User: The target is a DUF3891 family protein from Bacillota: MIVREQPDGFIMIEQDHHARVSGDMIRQWNTFHLPNSPFQSSLFLAIDQHDGGWKAYDQDPFWNDYHQVPYSFTDFPNPVKTLLYTNGIENVEAHDSYAALLCSFHYTRFLLDDNQLESRQFVSQERLRQQRIIRQLPEFRFDIFMKHYGLLQLCDNLSLFLCINEPGKNEHPFFKNGIPIPDTLDCFHGKSLEITWKDNHTLRVNEFPFQKDTSFGYSYKWVTKREITTNGLIRAYKQSSFKQISFSIVS
The starting nanobody, numbered sequentially, is: QVQLQESGGGLVQAGDSLRLSCTTSGSTFSINGMGWFRQAPGEEREFGASINKDGFALYADSVKGRFTISRDNAKNTVYLQMNSLKAEDTAVYYCAADHDFFPFGVDEWKYWGQGTQVTVSS

Here is the predicted structure of the unmutated complex.
């Protein structure tokens, strides 16, 4: 769950919905910046589905008693997080092995330096999955894979930027230095994408990655602190309806 | 805590072969991945090849089919057999080691050797 606190409540965005925005972004990508590869459809699936493991958990959100907010993806309990990562990767692998390889690398990177037992076990298991998948893909090219992984990272961060910041704002600490551009994406000149808001719904990027001016949006729920106090978080969340917000991205 | 020592660099002609060696010493228990990276003049350091304790190897596309990485775990040594060398293979070659073998990026590998010069003349 991506959570933004307001004075009277929370803006709550499901990770699966954020990942679909990432998928919408790659489908509008400048075609000169896409590697020529038999795995392009697999790349698009991976970007679209990379947070699918969160779906069941975000429908029943957890309350963080210490911080008095819903748990977000930043503070979600590690033993459950590694389980939902594994389930998400397995669900993708049932459809596409190359897509699962990308998702596996994405989550493995978050936990490489985490010394908790569950994280070490997850990394070990995913390294075995990655080796198995690579052995089964005779068309696998390391340099193309690293470009695909870079595109996943950049689309994930672009979508996250839209979700984690208030509309028209650049204040979230994750992106205080801009949106990092992976080194494998040599079509970009800078080390970061810089966002300039024209208004609360229109933004410009210093290096435009899309084929043309386009729009992206996400679904969210507004959940009041009063409803949480009265009904508990899960019931308050389920009773709230989804709302939509859209952003225009212009060159 | 972990020291890496490369050997086997030098000057060769295009089409020749070279074999690089790298020996690890110190606290090697947590080391799973060993690899070779290279840096041409004026360029960033780039991935060449890596291998895990079980012998699973990865290669950059530019060297795949020409270079072979191998490992002797009893000697704590990794080798790079470089065949059909080209002028564009001219670089300083760095041995690297990490608890992981998959190269997410140069700055994510923990231990590095001093480098050995390979020069391929046409």
């Amino acid at each position: 769950m991506i959570v933004r606190e307001q004075p009277d409540g929370f803006i709550m965005i499901e990770q699966d919905h954020h990942a679909r925005v990432s998928g919408d972004m790659i489908r509008q990508w400048n075609t000169f910046h896409l590697p020529n590869s038999p795995f392009q459809s697999s790349l698009f699936l991976a970007i679209d589905q990379h947070d699918g493991g969160w779906k069941a958990y975000d429908q029943d959100p957890f309350w963080n008693d210490y911080h008095q907010v819903p748990y977000s993806f930043t503070d979600f309990p590690n033993p459950v997080k590694t389980l939902l990562y594994t389930n998400g990767i397995e669900n993708v692998e049932a459809h596409d092995s190359y897509a699962a390889l990308l998702c596996s690398f994405h989550y493995t990177r978050f936990l490489l330096d985490d010394n908790q037992l569950e994280s070490r076990q997850f990394v070990s298991q995913e390294r075995l999955r990655q080796q198995r998948i690579i052995r089964q893909l005779p068309e696998f090219r390391f340099d193309i894979f690293m470009k695909h992984y870079g595109l996943l990272q950049l689309c994930d961060n672009l979508s996250l930027f839209l979700c984690i910041n208030e509309p028209g704002k650049n204040e979230h600490p994750f992106f205080k230095n801009g949106i990092p551009i992976p080194d494998t994406l040599d079509c970009f000149h800078g080390k970061s994408l810089e966002i300039t808001w024209k208004d609360n719904h229109t933004l410009r990027v210093n290096e435009f990655p899309f084929q043309k001016d386009t729009s992206f949006g996400y679904s969210y729920k507004w959940v009041t602190k009063r409803e949480i106090t009265t009904n508990g978080l899960i019931r308050a969340y389920k009773q709230s309806s989804f709302k939509q917000i859209s952003f225009s991205i212009v060159s | 805590q972990v020291q890496l020592q490369e050997s086997g660099g030098g000057l060769v002609q295009a089409g020749d072969s070279l074999r690089l060696s790298c020996t690890t010493s110190g606290s090697t228990f947590s080391i799973n991945g060993m690899g070779w990276f290279r840096q041409a003049p004026g360029e960033e350091r780039e991935f060449g090849a890596s291998i895990n304790k079980d012998g699973f190897a990865l290669y950059a596309d530019s060297v795949k089919g020409r270079f072979t990485i191998s490992r002797d775990n009893a000697k704590n040594t990794v080798y790079l057999q470089m065949n059909s060398l080209k002028a564009e293979d001219t670089a300083v070659y760095y041995c690297a080691a990490d608890h992981d073998f998959f190269p997410f990026g140069v700055d994510e590998w923990k231990y590095w050797g001093q480098g050995t010069q390979v020069t391929v003349s046409s």

Reply: All structures and binding outcomes here are computed predictions, not measurements.

User: The first variant has the CDR3 replacements F102→L and D107→S. Binder F102 rests against target F105, while D107 has no stable contact. Does the pair compromise recognition?

Reply: Yes, predicted recognition is severely compromised. No reliable binding pose emerges, so the contacts cannot explain why.

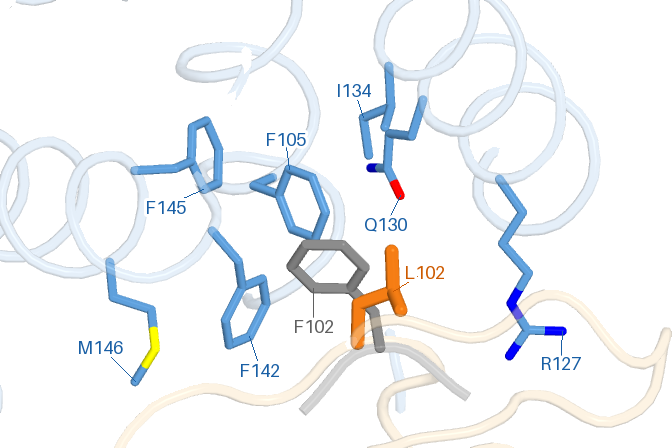
F102→L, with the old side chain gray, the new one orange, and target residues including F105 and R127 blue. Each close-up shows one of several predicted models, with close polar atoms joined by dashes; only those that persist from model to model count as bonds in the text.

User: How does F102→L change affinity when paired with G105→L, at a binder glycine with no lasting contact?

Reply: It lowers predicted affinity. Binder L102 loses target F105, although binder L105 reaches target R109 and M146, and binder F104 gains target F145. These additions apparently fail to compensate.

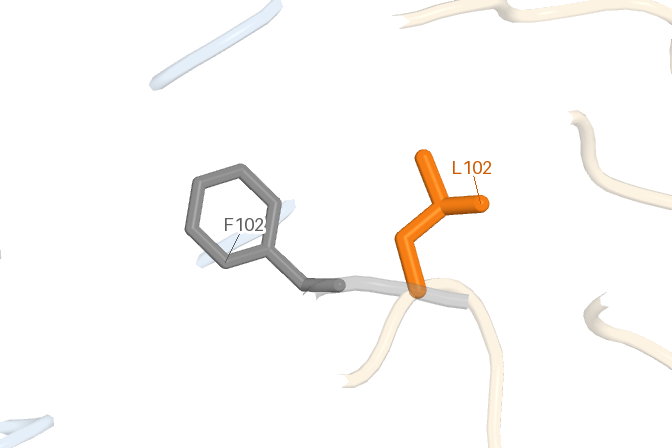
F102→L, with the old binder overlaid on the new pose.

User: Binder F101 touches target Q131, while F29 and K53 have no steady partners. Does binding get worse or better with F29→S, K53→R and F101→P?

Reply: Most likely neither: predicted binding is about the same. Binder S29 and R53 stay unengaged, P101 grazes target R127 and Q131, and binder F102 and F104 pick up target Q131 and F145, respectively. The aromatic ring at 101 seems dispensable, but these replacements are not kept.

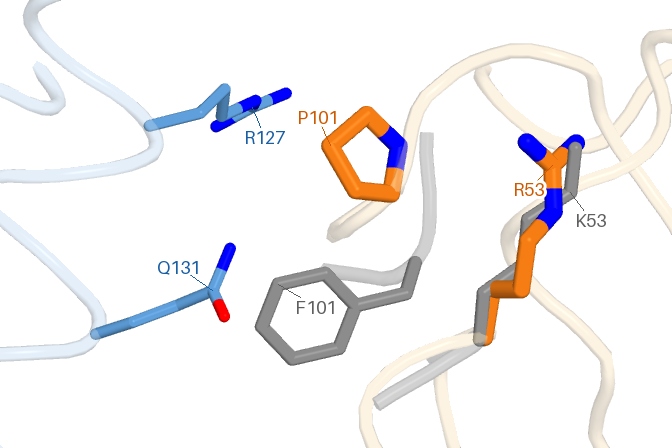
F101→P and K53→R, with target R127 and Q131.

User: Binder N52 hydrogen-bonds to target Q131, F56 lies against target Q131, I134 and R135, and H99 brushes target L112 and D113. Do N52→L, F56→Q and H99→V improve complementarity?

Reply: No, predicted binding worsens sharply, with no dependable pose. Leucine cannot form that side-chain hydrogen bond and glutamine offers less nonpolar surface, so CDR2 may lose its hold on this helix.

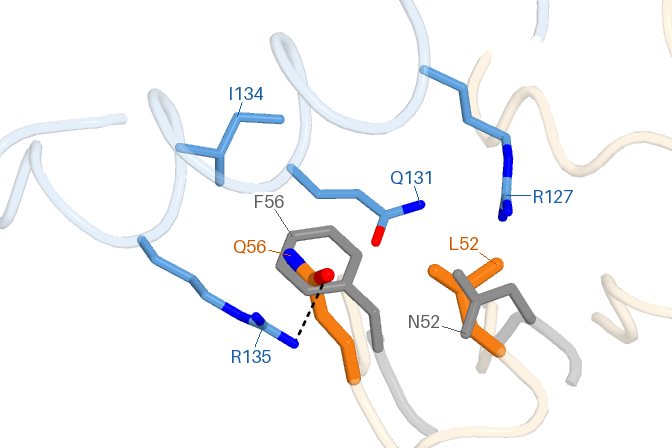
F56→Q and N52→L, with target R127, Q131, I134 and R135.

User: Binder F104 contacts target F105, R109, L112 and Y149, and binder E108 forms a salt bridge with target R109. Should I prioritize a variant with F104→Q, E108→W and F56→W?

Reply: No, deprioritize it; predicted binding falls steeply, and the nanobody's placement is uncertain. A polar glutamine may suit that largely hydrophobic patch poorly, though either bulky tryptophan could also interfere.

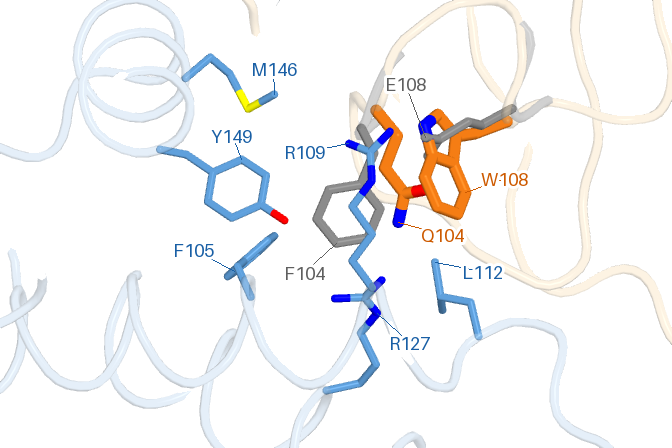
F104→Q and E108→W overlaid on the earlier pose, with target F105, R109, L112 and Y149.

User: What happens to affinity with F102→L, F104→L and E108→L, at binder positions that engage target F105 and R109?

Reply: Predicted affinity drops greatly, without a credible pose. Removing two aromatic rings and a charge may reshape CDR3 too much, but no single replacement can be blamed.

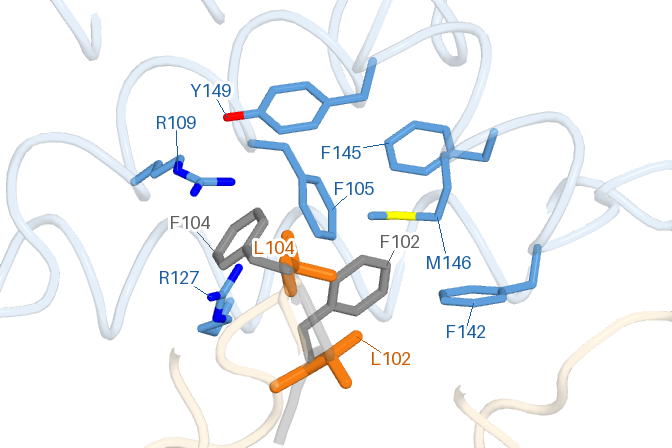
F104→L and F102→L overlaid on the earlier pose, with target F105, F142, M146 and Y149.

User: Do G105→L and E108→Q, at the binder's unengaged glycine and its salt bridge to target R109, compromise recognition?

Reply: Yes, modelled recognition suffers badly, and no trustworthy pose remains. Glutamine gives up the charge, while leucine may restrict a loop shape that glycine permits.

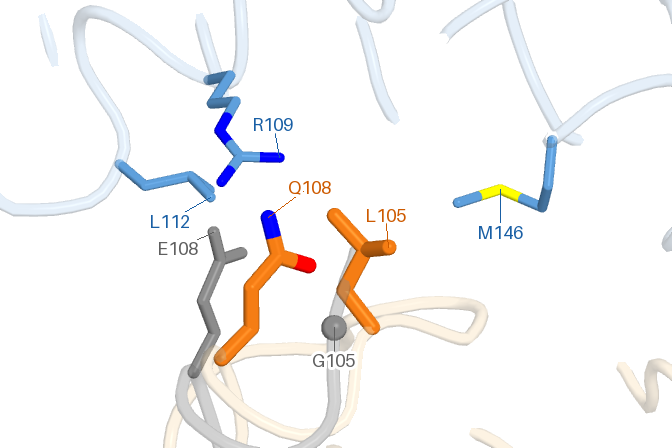
E108→Q and G105→L overlaid on the earlier pose, with target R109, L112 and M146.

User: How do F102→L and E108→Q change affinity, given the original residues' contacts with target F105 and R109?

Reply: They are predicted to lower it greatly. Binder L102 touches target F105, R127 and Q130, while Q108 only skims target R109 and L112. The lost salt bridge may matter in this version of the loop.

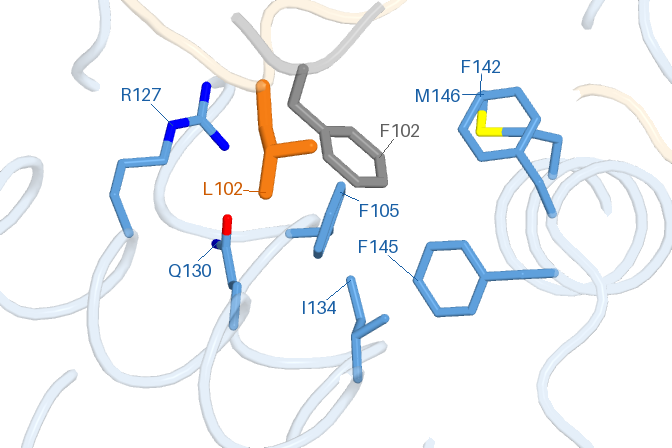
F102→L, with target F105, R127, Q130 and I134.

User: Binder Y59 grazes target F142, and binder D100 touches target L112 and forms a salt bridge with target R127. Is binding worse or better with Y59→D and D100→Y?

Reply: Much worse, by prediction, with no reliable pose. Tyrosine cannot replace the charge pairing with R127, and aspartate may be unwelcome beside hydrophobic F142.

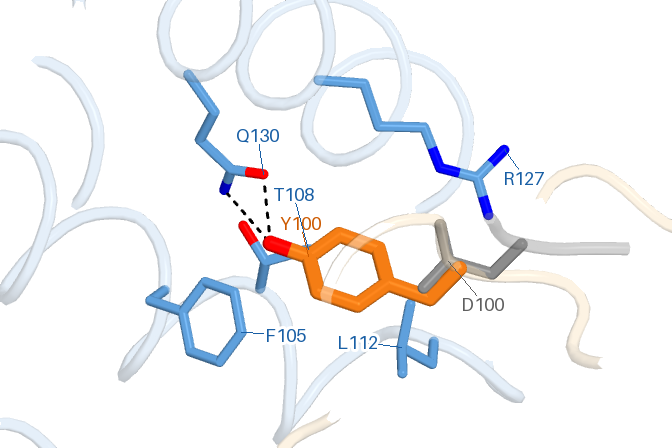
D100→Y, with target F105, L112 and R127.

User: Do F56→R, F104→L and E108→Q improve complementarity? The original residues meet the target around R135, F105 and R109, respectively.

Reply: No, computed binding is far weaker, and the pose is unresolved. Binder R56 could be repelled by target R135, although its effect cannot be separated from the CDR3 changes.

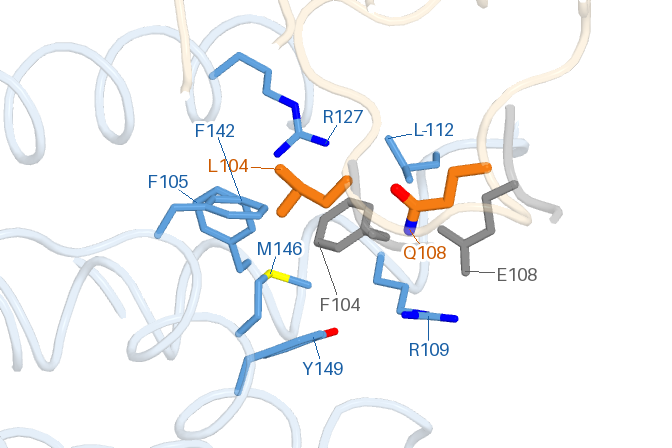
F104→L and E108→Q overlaid on the earlier pose, with target F105, R109 and Y149.

User: Should I prioritize Y59→W, F101→A and E108→S? These alter the binder's light touch on target F142 and its contacts with target Q131 and R109.

Reply: No, deprioritize them; expected binding falls. Binder W59 still only brushes F142, A101 meets target R127, and S108 hardly reaches R109. Binder F102 and F104 gain target Q131 and F145, respectively, but the missing salt bridge and binder D107's approach to like-charged target D183 may outweigh that.

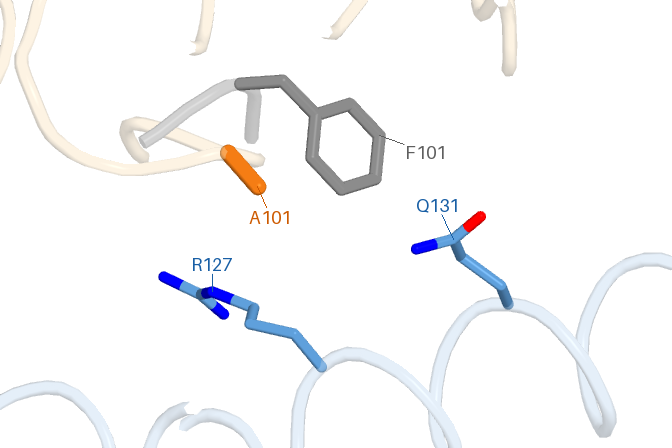
F101→A, with target R127 and Q131.

User: What happens to affinity with F56→A and D100→I, where the binder covers target I134 and pairs with target R127?

Reply: Predicted affinity falls sharply, leaving no convincing pose. Alanine removes the ring and isoleucine the charge, plausibly weakening two separate anchors.

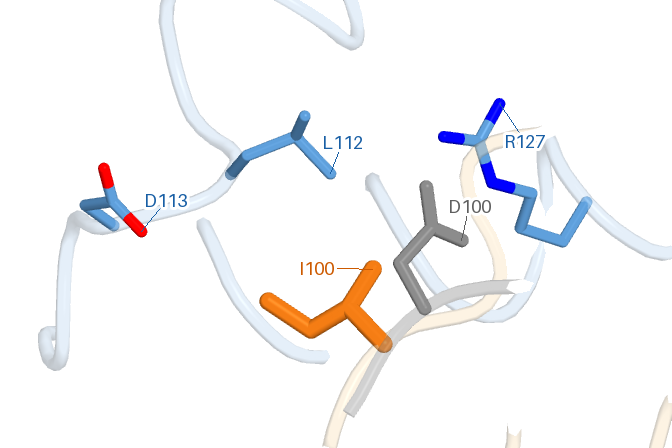
D100→I overlaid on the earlier pose, with target L112, D113 and R127.

User: The starting nanobody remains the best design so far. Its F101 touches target Q131, and its F104 touches target F105, R109, L112 and Y149. Do F101→P and F104→L compromise recognition?

Reply: No, predicted recognition improves, and both carry forward in the best design so far. Binder P101 sits against target R127, L104 against target F105, M146 and Y149, and binder F102 gains target Q131. Proline may steady the loop while leucine fits the hydrophobic patch, though neither is tested alone.

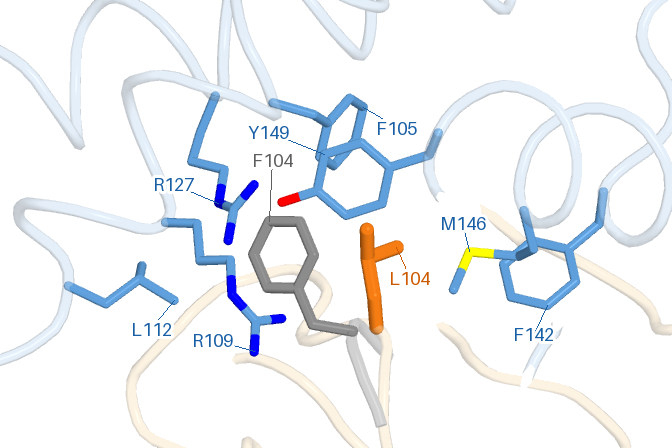
F104→L, with target F105, R109, M146 and Y149.

User: In that design, binder N32 has no steady contact and E108 still pairs with target R109. How do N32→D and E108→Q change affinity?

Reply: They lower predicted affinity greatly, so neither is kept. Binder Q108 touches R109 without a salt bridge, and binder F47 and L104 gain target M146 and F142, respectively. However, binder N52 loses its hydrogen bond to target Q131, and binder D107 nears target D183. These polar penalties probably outweigh the added packing.

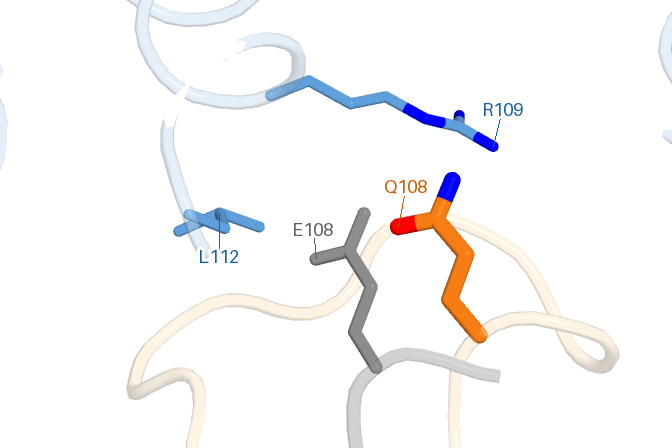
E108→Q, with target R109 and L112.

User: In the best design so far, binder T28 has no stable contact, F102 touches target F105, R127, Q130 and Q131, and binder E108 pairs with target R109. Does binding get worse or better with T28→I, F102→L and E108→Q?

Reply: Better, according to the prediction, and all three are kept. Binder I28 stays unengaged and Q108 merely brushes target L112. Binder L102 contacts target F105 and R127, hydrogen-bonding to R127 through its own backbone, while binder L104 gains target F142. F102→L with E108→Q fares far worse in the starting nanobody, so the pair seems to depend on context, plausibly on neighbouring P101 and L104, though I28 could contribute.

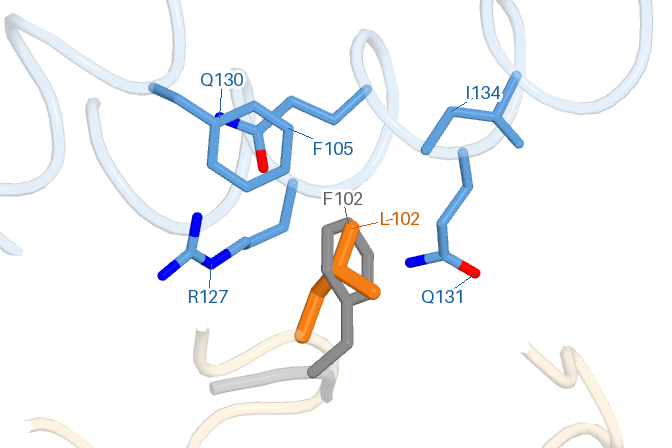
F102→L, with target F105, R127, Q130 and Q131.

User: Which design is best overall?

Reply: The one carrying T28→I, F101→P, F102→L, F104→L and E108→Q, which has a confidently modelled interface and far better predicted binding than the start: QVQLQESGGGLVQAGDSLRLSCTTSGSIFSINGMGWFRQAPGEEREFGASINKDGFALYADSVKGRFTISRDNAKNTVYLQMNSLKAEDTAVYYCAADHDPLPLGVDQWKYWGQGTQVTVSS

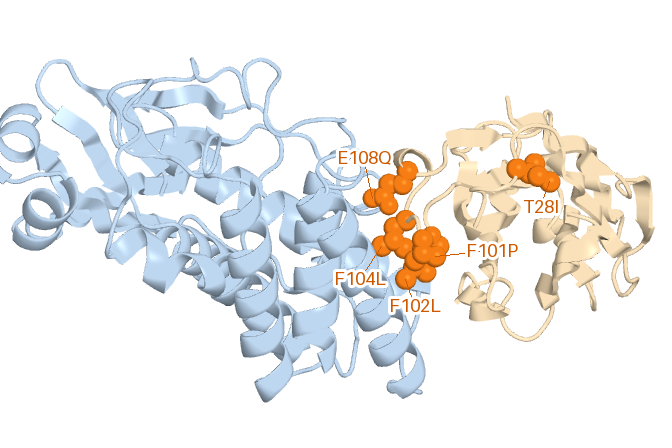
The final complex, with the target pale blue, the binder pale orange and the replaced side chains as orange spheres.

User: What does this target want from a binder?

Reply: The predictions favor hydrophobic packing supported by specific polar contacts. Binder L104 covers target F105, F142, M146 and Y149, with binder F47 and L58 also against F142. Binder D100, P101 and L102 engage target R127 through a negative charge, nonpolar packing and a backbone hydrogen bond. Binder N52 offers an amide to target Q131, and binder F56 a ring to target Q131, I134 and R135. Binder D61, never varied, pairs with target R141 but lies near like-charged target D143.

The predictions argue against replacing binder N52, F56, D100 or G105, or making position 104 polar, although all that evidence comes from combined replacements. They favor leucine at 102 and giving up the E108 salt bridge only together, alongside I28, P101 and L104, so these CDR3 residues are best chosen as a set.